# Substitutions in a minibinder against a Streptomyces 2'-5' RNA ligase family protein

Target sequence: MRGRTVGSGWAHALGETALTILLPDADPLIREDFPAHVSVLFPFLHRDRIDPSVRRRLGELMRTHEPFGLTFSEFGRYPGVLYLDPWPADPVRALTKSVVEAWPECAPYRGIFGEDGLQPHLTLANSLGPEAAPAVYDALEAALAPLLPLTVTVRHVTLVTWDGTAWRDTERFALGTGSPVQGP

Starting design: MSAIQKFIAEMRERIPSLSAEELADAVFYLMGELKENPDDYSPEEQEEMEAFMEELLGRLRQYII

Folding the sequences together gives this model.
């Protein structure tokens, strides 16, 4: 099987990582070779810096966030891109904020979109071409609209690693009720 | 045309062929210039630099995860 996410992020170096929410129930909406996902943080630490203490810290951090629902109902467009906005977005933003506070060297998208990065989104297609006519987006929206609204439950965040060709699932971190295994 | 206006004009012609890395490098270059050397640019030039950054960022959206 090809990796879970193929194609760019920009300029991936071998061993770069990201934190993402995989949404397999939304896979039927995706018009590319990547699985349905909402990114939490890219880039995270390089894989060589992710030792057992980082993994324990990340696991403890994720357990302080409760599972939450996301509903997808409205399309958005950028040149060459069709996406959906998750609602509510704040639980996703809270995950990103927690990780950035713990690892402030990991600015969302290297800071290129500002301190807060981008609003959470679910990319449906990103290879339409930057000059795609409005009719291309209209046709995709019409084909996908009967599948909406879609509601999913988020229960974990997944660490993915760039292996030089594809993003690979390397570890999942469960959300929880907020208590560490050992407690504070 | 000033040096920055020539840079923008040349880059704009190349946008269809720029890689995601090249798009990002151009944005970071312009951001850095506005932050570190704002007095090197007229208000008109600063406005042009900001508008071009928005154009580049729009193109970069195809390449994010």
């Amino acid at each position: 099987m090809r990796g879970r996410t193929v194609g760019s992020g920009w300029a991936h170096a071998l061993g770069e990582t990201a934190l993402t929410i995989l949404l397999p129930d939304a896979d039927p909406l995706i018009r590319e070779d990547f699985p349905a996902h909402v990114s939490v943080l890219f880039p995270f630490l390089h894989r060589d810096r992710i030792d057992p203490s980082v993994r324990r810290r990340l696991g403890e951090l994720m357990r302080t966030h409760e599972p939450f629902g996301l509903t997808f109902s409205e399309f958005g467009r950028y040149p060459g891109v069709l996406y959906l906005d998750p609602w509510p977005a704040d639980p996703v933003r809270a995950l990103t904020k927690s990780v950035v506070e713990a690892w402030p060297e990991c600015a969302p998208y290297r800071g290129i979109f500002g301190e807060d990065g981008l609003q959470p989104h679910l990319t449906l297609a990103n290879s339409l071409g930057p000059e795609a006519a409005p009719a291309v987006y209209d046709a995709l929206e019409a084909a996908l609209a009967p599948l909406l609204p879609l509601t999913v439950t988020v229960r974990h965040v997944t660490l993915v690693t760039w292996d030089g060709t594809a993003w690979r699932d390397t570890e999942r971190f469960a959300l929880g009720t907020g208590s560490p295994v050992q407690g504070p | 045309m000033s040096a920055i206006q020539k840079f923008i004009a040349e880059m704009r012609e190349r946008i269809p062929s720029l890689s995601a890395e090249e798009l990002a490098d151009a944005v970071f270059y312009l951001m850095g210039e506005l932050k570190e050397n704002p007095d090197d640019y007229s208000p008109e030039e600063q406005e042009e630099m900001e508008a071009f950054m928005e154009e580049l960022l729009g193109r970069l959206r195809q390449y994010i995860i």

The target is a 2'-5' RNA ligase family protein from Streptomyces, and the binder is a helical protein of 65 residues. Its second and third helices lie against target loops bearing Trp10, Ile112 and Phe113, while its tail reaches Ser39, Phe42, Tyr109 and Trp167.

All structures and binding effects here are predicted by computer, not measured in a laboratory. Every substitution is in the binder, and each variant is compared with the working design, the best one so far.

## Gln59

With glutamine in place of Arg59, the predicted effect is strongly negative. In the third helix, the arginine forms a salt bridge with the target's Glu131 and rests against Pro130. The variant has no reliable docked position, which suggests that a neutral amide cannot stand in for the positive charge.

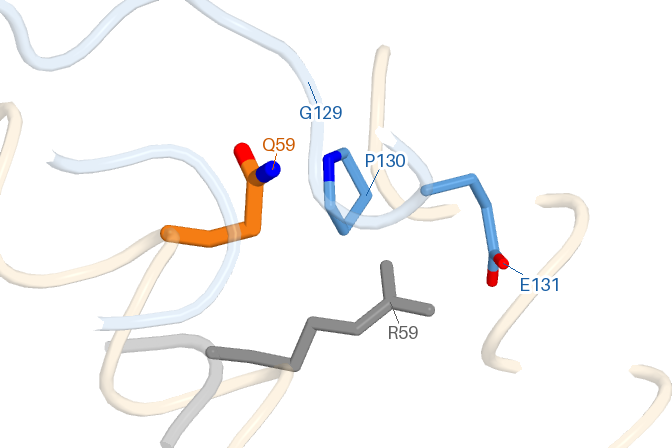
Glutamine in place of Arg59 near the target's Pro130 and Glu131, with the old side chain gray, the new one orange and target residues blue. These views use one predicted model apiece and draw its polar contacts as dashes; some don't hold up in repeat predictions, and the text doesn't count them.

## Ala62, Met64 and Leu65

Alanine in place of Gln62, methionine in place of Ile64 and leucine in place of Ile65 give an expected weaker binder. The tail residues keep their partners. Ala62 retains a backbone hydrogen bond to the target's Asn126 but gives up Gly80, Val81 and Pro130, and the binder's Ala20 leaves the target's Trp10. No single substitution can be blamed.

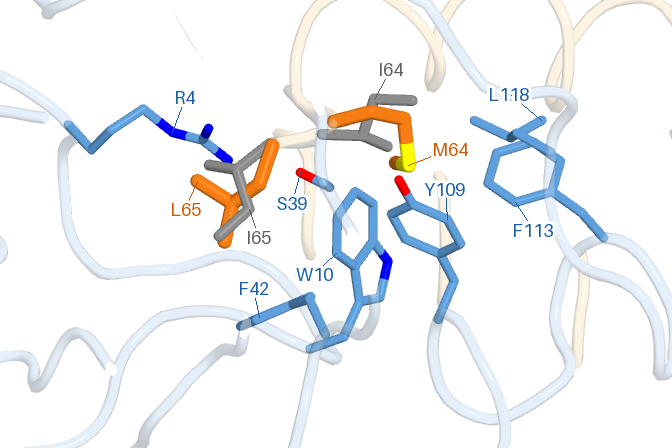
Leu65 and Met64 beside the target's Ser39, Phe42, Tyr109 and Phe113.

## Trp24, Leu62 and Phe64

This variant has tryptophan in place of Ala24, leucine in place of Gln62 and phenylalanine in place of Ile64, and is expected to bind far more weakly. Its placement is too uncertain to read contacts from. Ala24, in the second helix, sits against the target's Trp10, so crowding by the large new ring is one possibility.

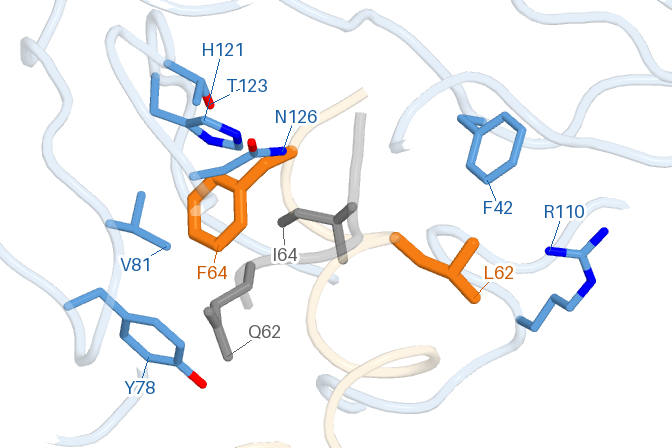
Phe64 and Leu62 with the target's Phe42, Tyr78, Val81 and Asn126.

## Met27, Arg28 and Ser65

The predicted effect of methionine in place of Val27, arginine in place of Phe28 and serine in place of Ile65 is strongly negative. Val27 and Phe28 normally cover the target's Ile112, and Ile65 meets Phe42 and Trp167. No dependable complex emerges, plausibly because charged and polar groups suit these greasy surfaces poorly.

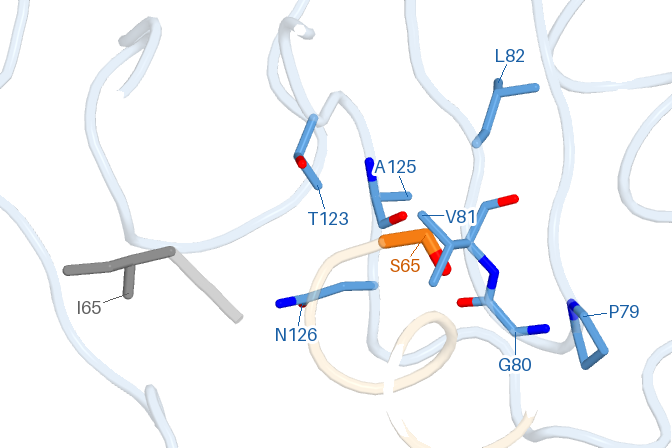
Ser65 near the target's Val81 and Asn126, with the variant overlaid on the earlier design's pose.

## Met18, Asn58 and Ala62

Methionine in place of Leu18, asparagine in place of Gly58 and alanine in place of Gln62 yield an expected stronger binder. Loop position 18 has no lasting target contact either way. Gly58 only grazes the target's Pro79, whereas Asn58 lies against both Tyr78 and Pro79, and Ala62 keeps its backbone bond to Asn126.

Filling the space beside glycine may help, though the substitutions are not tested separately. All three enter the working design.

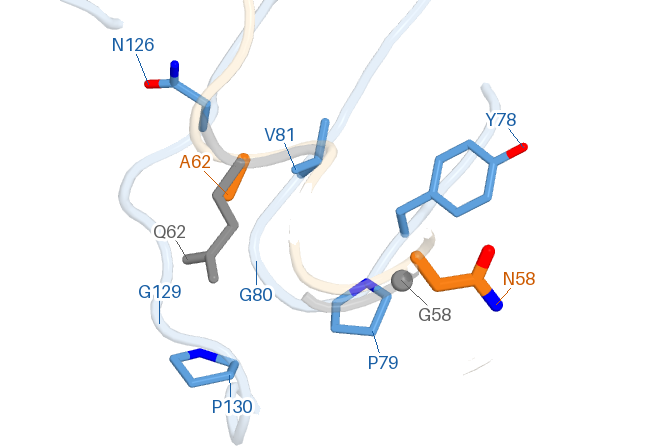
Ala62 and Asn58 beside the target's Tyr78, Pro79 and Asn126.

## Gln57

For glutamine in place of Leu57, the predicted effect is positive. The leucine, in the third helix, makes nonpolar contact with the target's Ile112 and Phe113. Glutamine still leans on Phe113 and adds a hydrogen bond to the backbone of Ile112, while the binder's Met31 now meets Ile112 too.

This loop apparently rewards a polar partner for its backbone as well as cover for its side chains. Gln57 is carried forward.

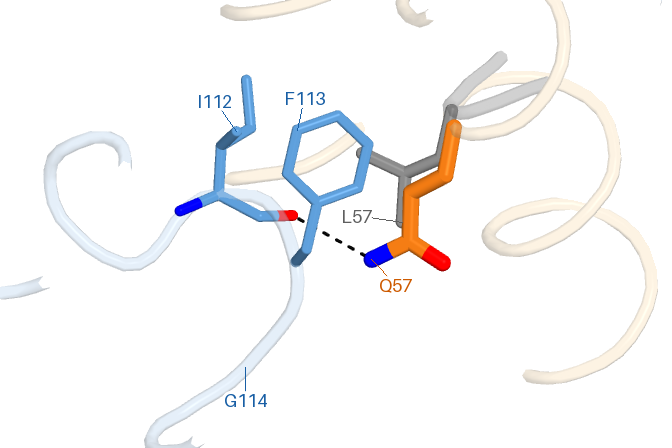
Glutamine in place of Leu57 beside the target's Ile112, Phe113 and Gly114.

## Lys16, Gln31 and Val61

With lysine in place of Pro16, glutamine in place of Met31 and valine in place of Arg61, the design is expected to be a stronger binder. Lys16, in the first helix, reaches the target's acidic Glu131, where proline had no stable contact. Gln31 trades nonpolar contact with Ile112 for hydrogen bonds to the backbone of Gly111 and Ile112.

Val61 gives up arginine's hydrogen bond to the target's Tyr78 but nestles among Tyr78, Val81, Phe113 and Leu118, a natural setting for a hydrophobic group. The binder's Ile65 also gains the target's His37. The substitutions share the credit, and all are kept.

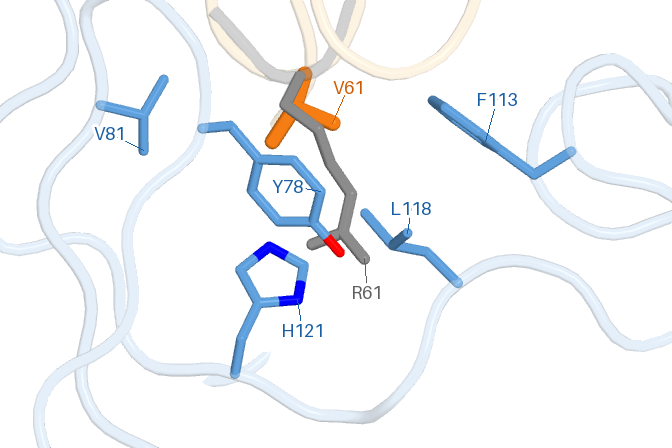
Valine in place of Arg61 among the target's Tyr78, Val81, Phe113 and Leu118.

## Gly24, Val25 and Leu57

Glycine in place of Ala24, valine in place of Asp25 and leucine in place of Gln57 have a large negative predicted effect. Position 24 loses the target's Trp10, position 25 its hydrogen bond to Ser8, and position 57 its bond to the Ile112 backbone. The earlier comparison at 57 suggests that leucine accounts for part of the decline.

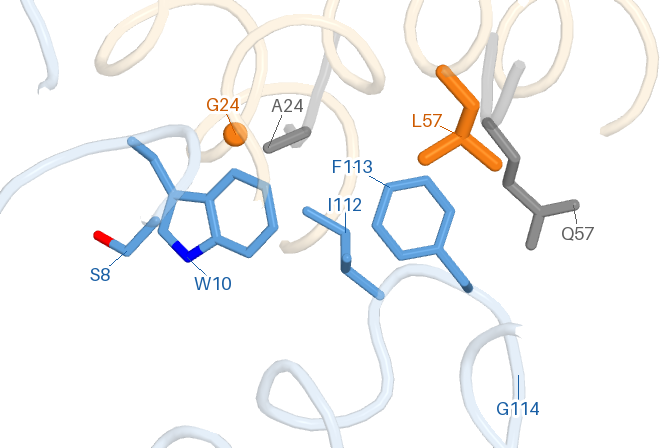
Leu57 and Gly24 with the target's Trp10, Ile112 and Phe113.

## His58, Ile61 and Phe64

A weaker binder is expected from histidine in place of Asn58, isoleucine in place of Val61 and phenylalanine in place of Ile64. Phe64 adds the target's Phe42 and Ile112 to its partners, but His58 loses Tyr78 and Ile61 loses Val81. The bulkier set may disturb the fit of the third helix.

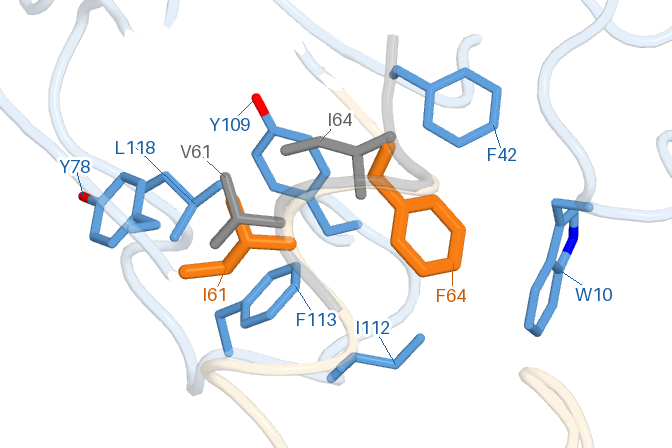
Phe64 and Ile61 among the target's Trp10, Phe42, Tyr78 and Phe113.

## Tyr24, Phe57 and Thr58

Tyrosine in place of Ala24, phenylalanine in place of Gln57 and threonine in place of Asn58 make a much weaker predicted binder, with no trustworthy placement on the target. Phenylalanine cannot supply glutamine's side-chain hydrogen bond, and a ring at 24 may again crowd the target's Trp10.

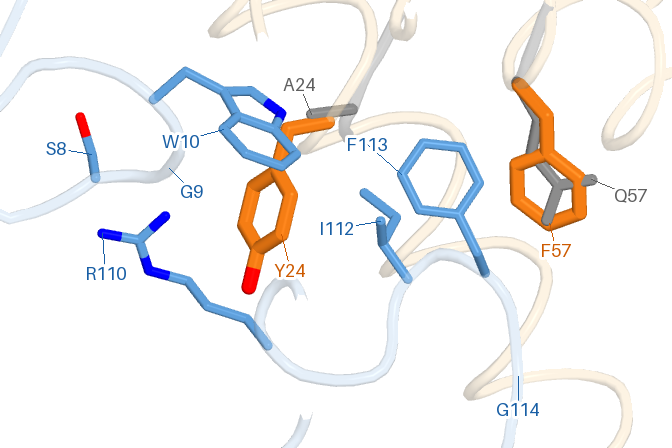
Tyr24 and Phe57 near the target's Trp10, Ile112 and Phe113.

## Ser20, Val21 and Leu64

With serine in place of Ala20, valine in place of Glu21 and leucine in place of Ile64, the predicted effect is negative. Leu64 preserves isoleucine's contacts with the target's Trp10, Tyr109 and Phe113. Ser20 only brushes Trp10, and Val21 loses glutamate's faint contact with the same loop, so a looser second helix may be responsible.

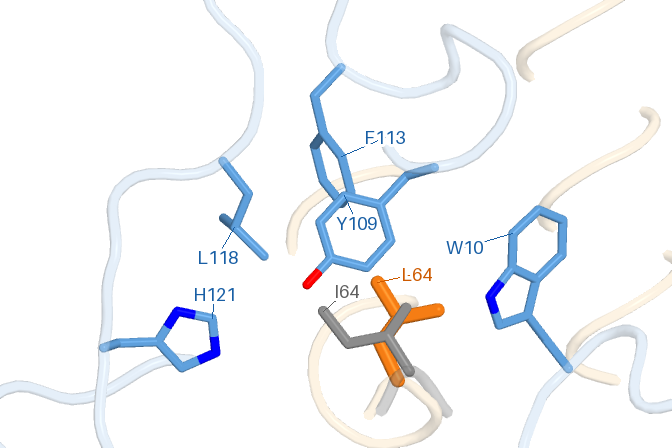
Leucine in place of Ile64 beside the target's Trp10, Tyr109 and Phe113.

## Tyr25, Glu28 and Val62

Far weaker binding is expected with tyrosine in place of Asp25, glutamate in place of Phe28 and valine in place of Ala62. The hydrogen bond from 25 to the target's Ser8 disappears, and Glu28 keeps only the nonpolar Ile112, losing Ser8 and Arg110. Val62 reaches Gly80 and Val81, but the binder's Asn58 comes off Tyr78, perhaps nudged by the added bulk.

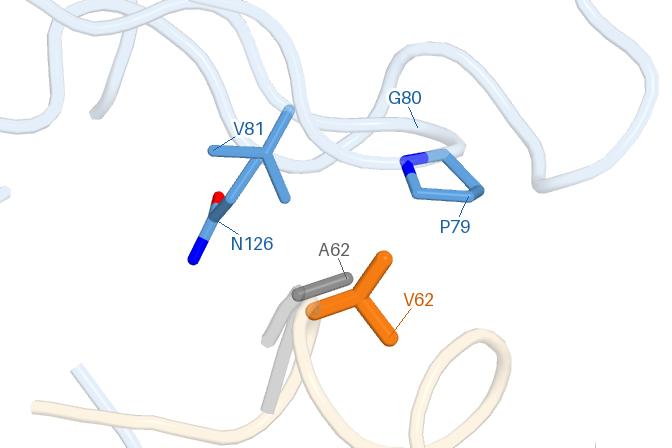
Valine in place of Ala62 beside the target's Gly80, Val81 and Asn126.

## His58, Ile61 and Leu65

The predicted effect is negative for histidine in place of Asn58, isoleucine in place of Val61 and leucine in place of Ile65. His58 holds the target's Tyr78 this time, but Ile61 again misses Val81. Leu65 gains Phe34 while losing His37, Phe42 and the backbone bond to Tyr109, hinting that shape matters even between isomers.

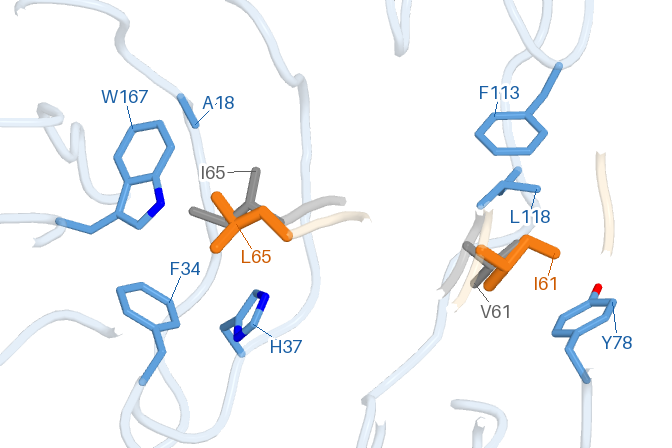
Leu65 and Ile61 with the target's Phe34, His37, Tyr78 and Trp167.

## Asp21, Gly62 and Phe65

Aspartate in place of Glu21, glycine in place of Ala62 and phenylalanine in place of Ile65 produce an expected weaker binder. Asp21 forms a salt bridge with the target's Arg110, Gly62 keeps the bond to Asn126, and Phe65 reaches further, to Phe34 and Val160. However, the binder shifts, separating its Ala24 from the target's Trp10 and its Gln31 from Gly111. The new contacts seem not to repay those losses.

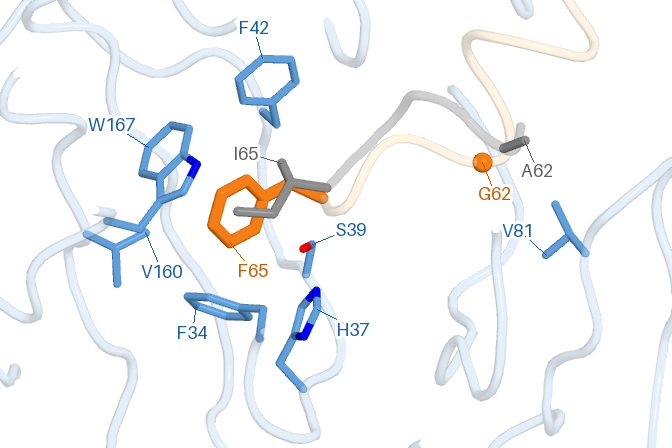
Phe65 and Gly62 with the target's Phe34, Phe42, Val81 and Trp167.

## Asp24, Glu58 and Ser63

Here aspartate in place of Ala24, glutamate in place of Asn58 and serine in place of Tyr63 have a sharply negative predicted effect. Glu58 keeps asparagine's partners. Asp24 leaves the target's Trp10 for Ile112, and Ser63 offers Trp10 a backbone hydrogen bond where tyrosine had packed. The binder's Phe28 and Leu60 also lose Ile112, so reduced nonpolar cover is a plausible cause.

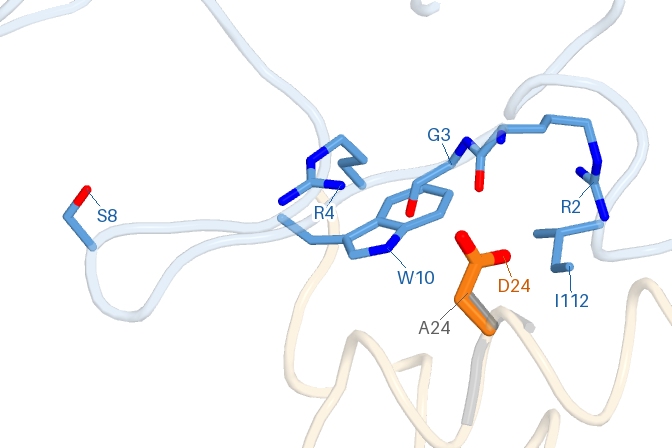
Aspartate in place of Ala24 near the target's Ser8, Trp10 and Ile112.

## Val20

With valine in place of Ala20 alone, the design is expected to be a far weaker binder. Valine still touches the target's Trp10, but in the binder's third helix Asn58, Arg59 and Val61 lose the target's Tyr78, Pro79 and Val81, respectively. The extra bulk may alter how the whole binder sits.

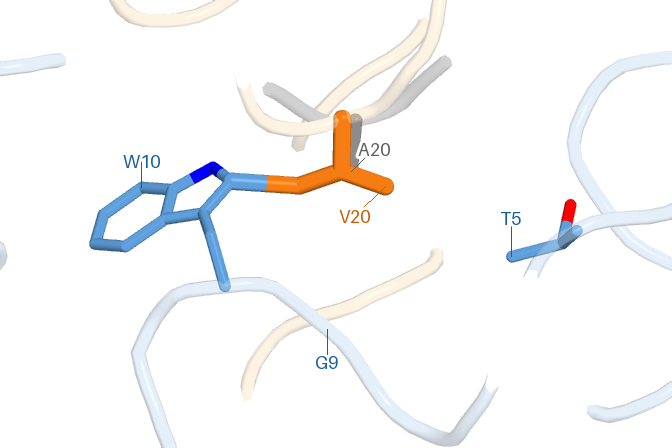
Valine in place of Ala20 beside the target's Thr5, Gly9 and Trp10.

## Leu62

Leucine in place of Ala62 carries a large negative predicted effect. It touches the target's Gly80 and Pro130 but forfeits the backbone bond to Asn126. The binder's Lys16, Asn58 and Arg59 also lose the target's Glu131, Tyr78 and Pro79, respectively, as though leucine props this part of the interface open.

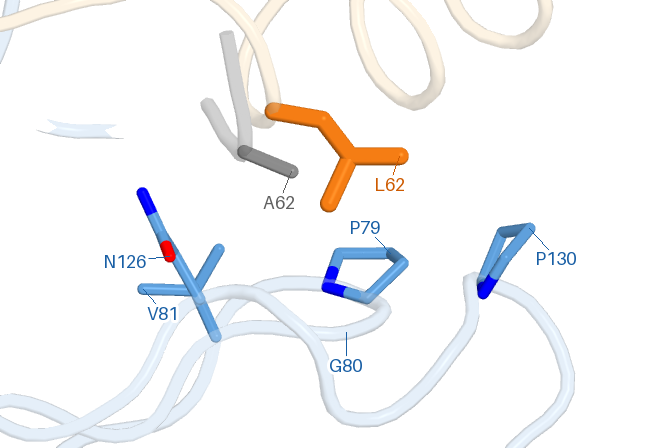
Leucine in place of Ala62 near the target's Gly80, Asn126 and Pro130.

## What the target favors

The best design carries Lys16, Met18, Gln31, Gln57, Asn58, Val61 and Ala62. It has a confidently modelled interface and is expected to bind much more strongly than the starting design.

Final design: MSAIQKFIAEMRERIKSMSAEELADAVFYLQGELKENPDDYSPEEQEEMEAFMEELQNRLVAYII

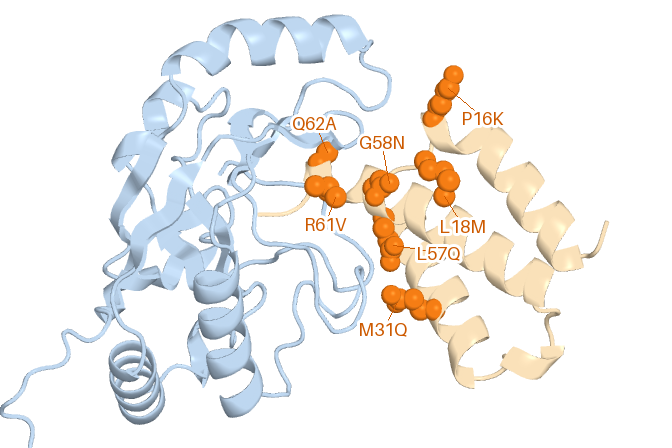
The final complex, with the target pale blue, the binder pale orange and side chains that differ from the start as orange spheres.

Single substitutions give the clearest guidance. The predictions favor arginine at binder position 59 for the target's Glu131, glutamine at 57 for the Ile112 backbone, and compact alanine over valine at 20 and over leucine at 62.

Grouped substitutions point more tentatively to Ala24 and Tyr63 against the target's Trp10, Asp25 for Ser8, and nonpolar Val27 and Phe28 over Ile112, with Gln31 bonding to the nearby backbone. They also favor Asn58 and Val61 around the target's Tyr78, and isoleucines at 64 and 65 against its aromatic residues.

The predictions argue against adding bulk at 20, 24 or 62, putting charge on the hydrophobic face of the second helix, and chasing extra contacts with larger tail residues at the cost of existing ones.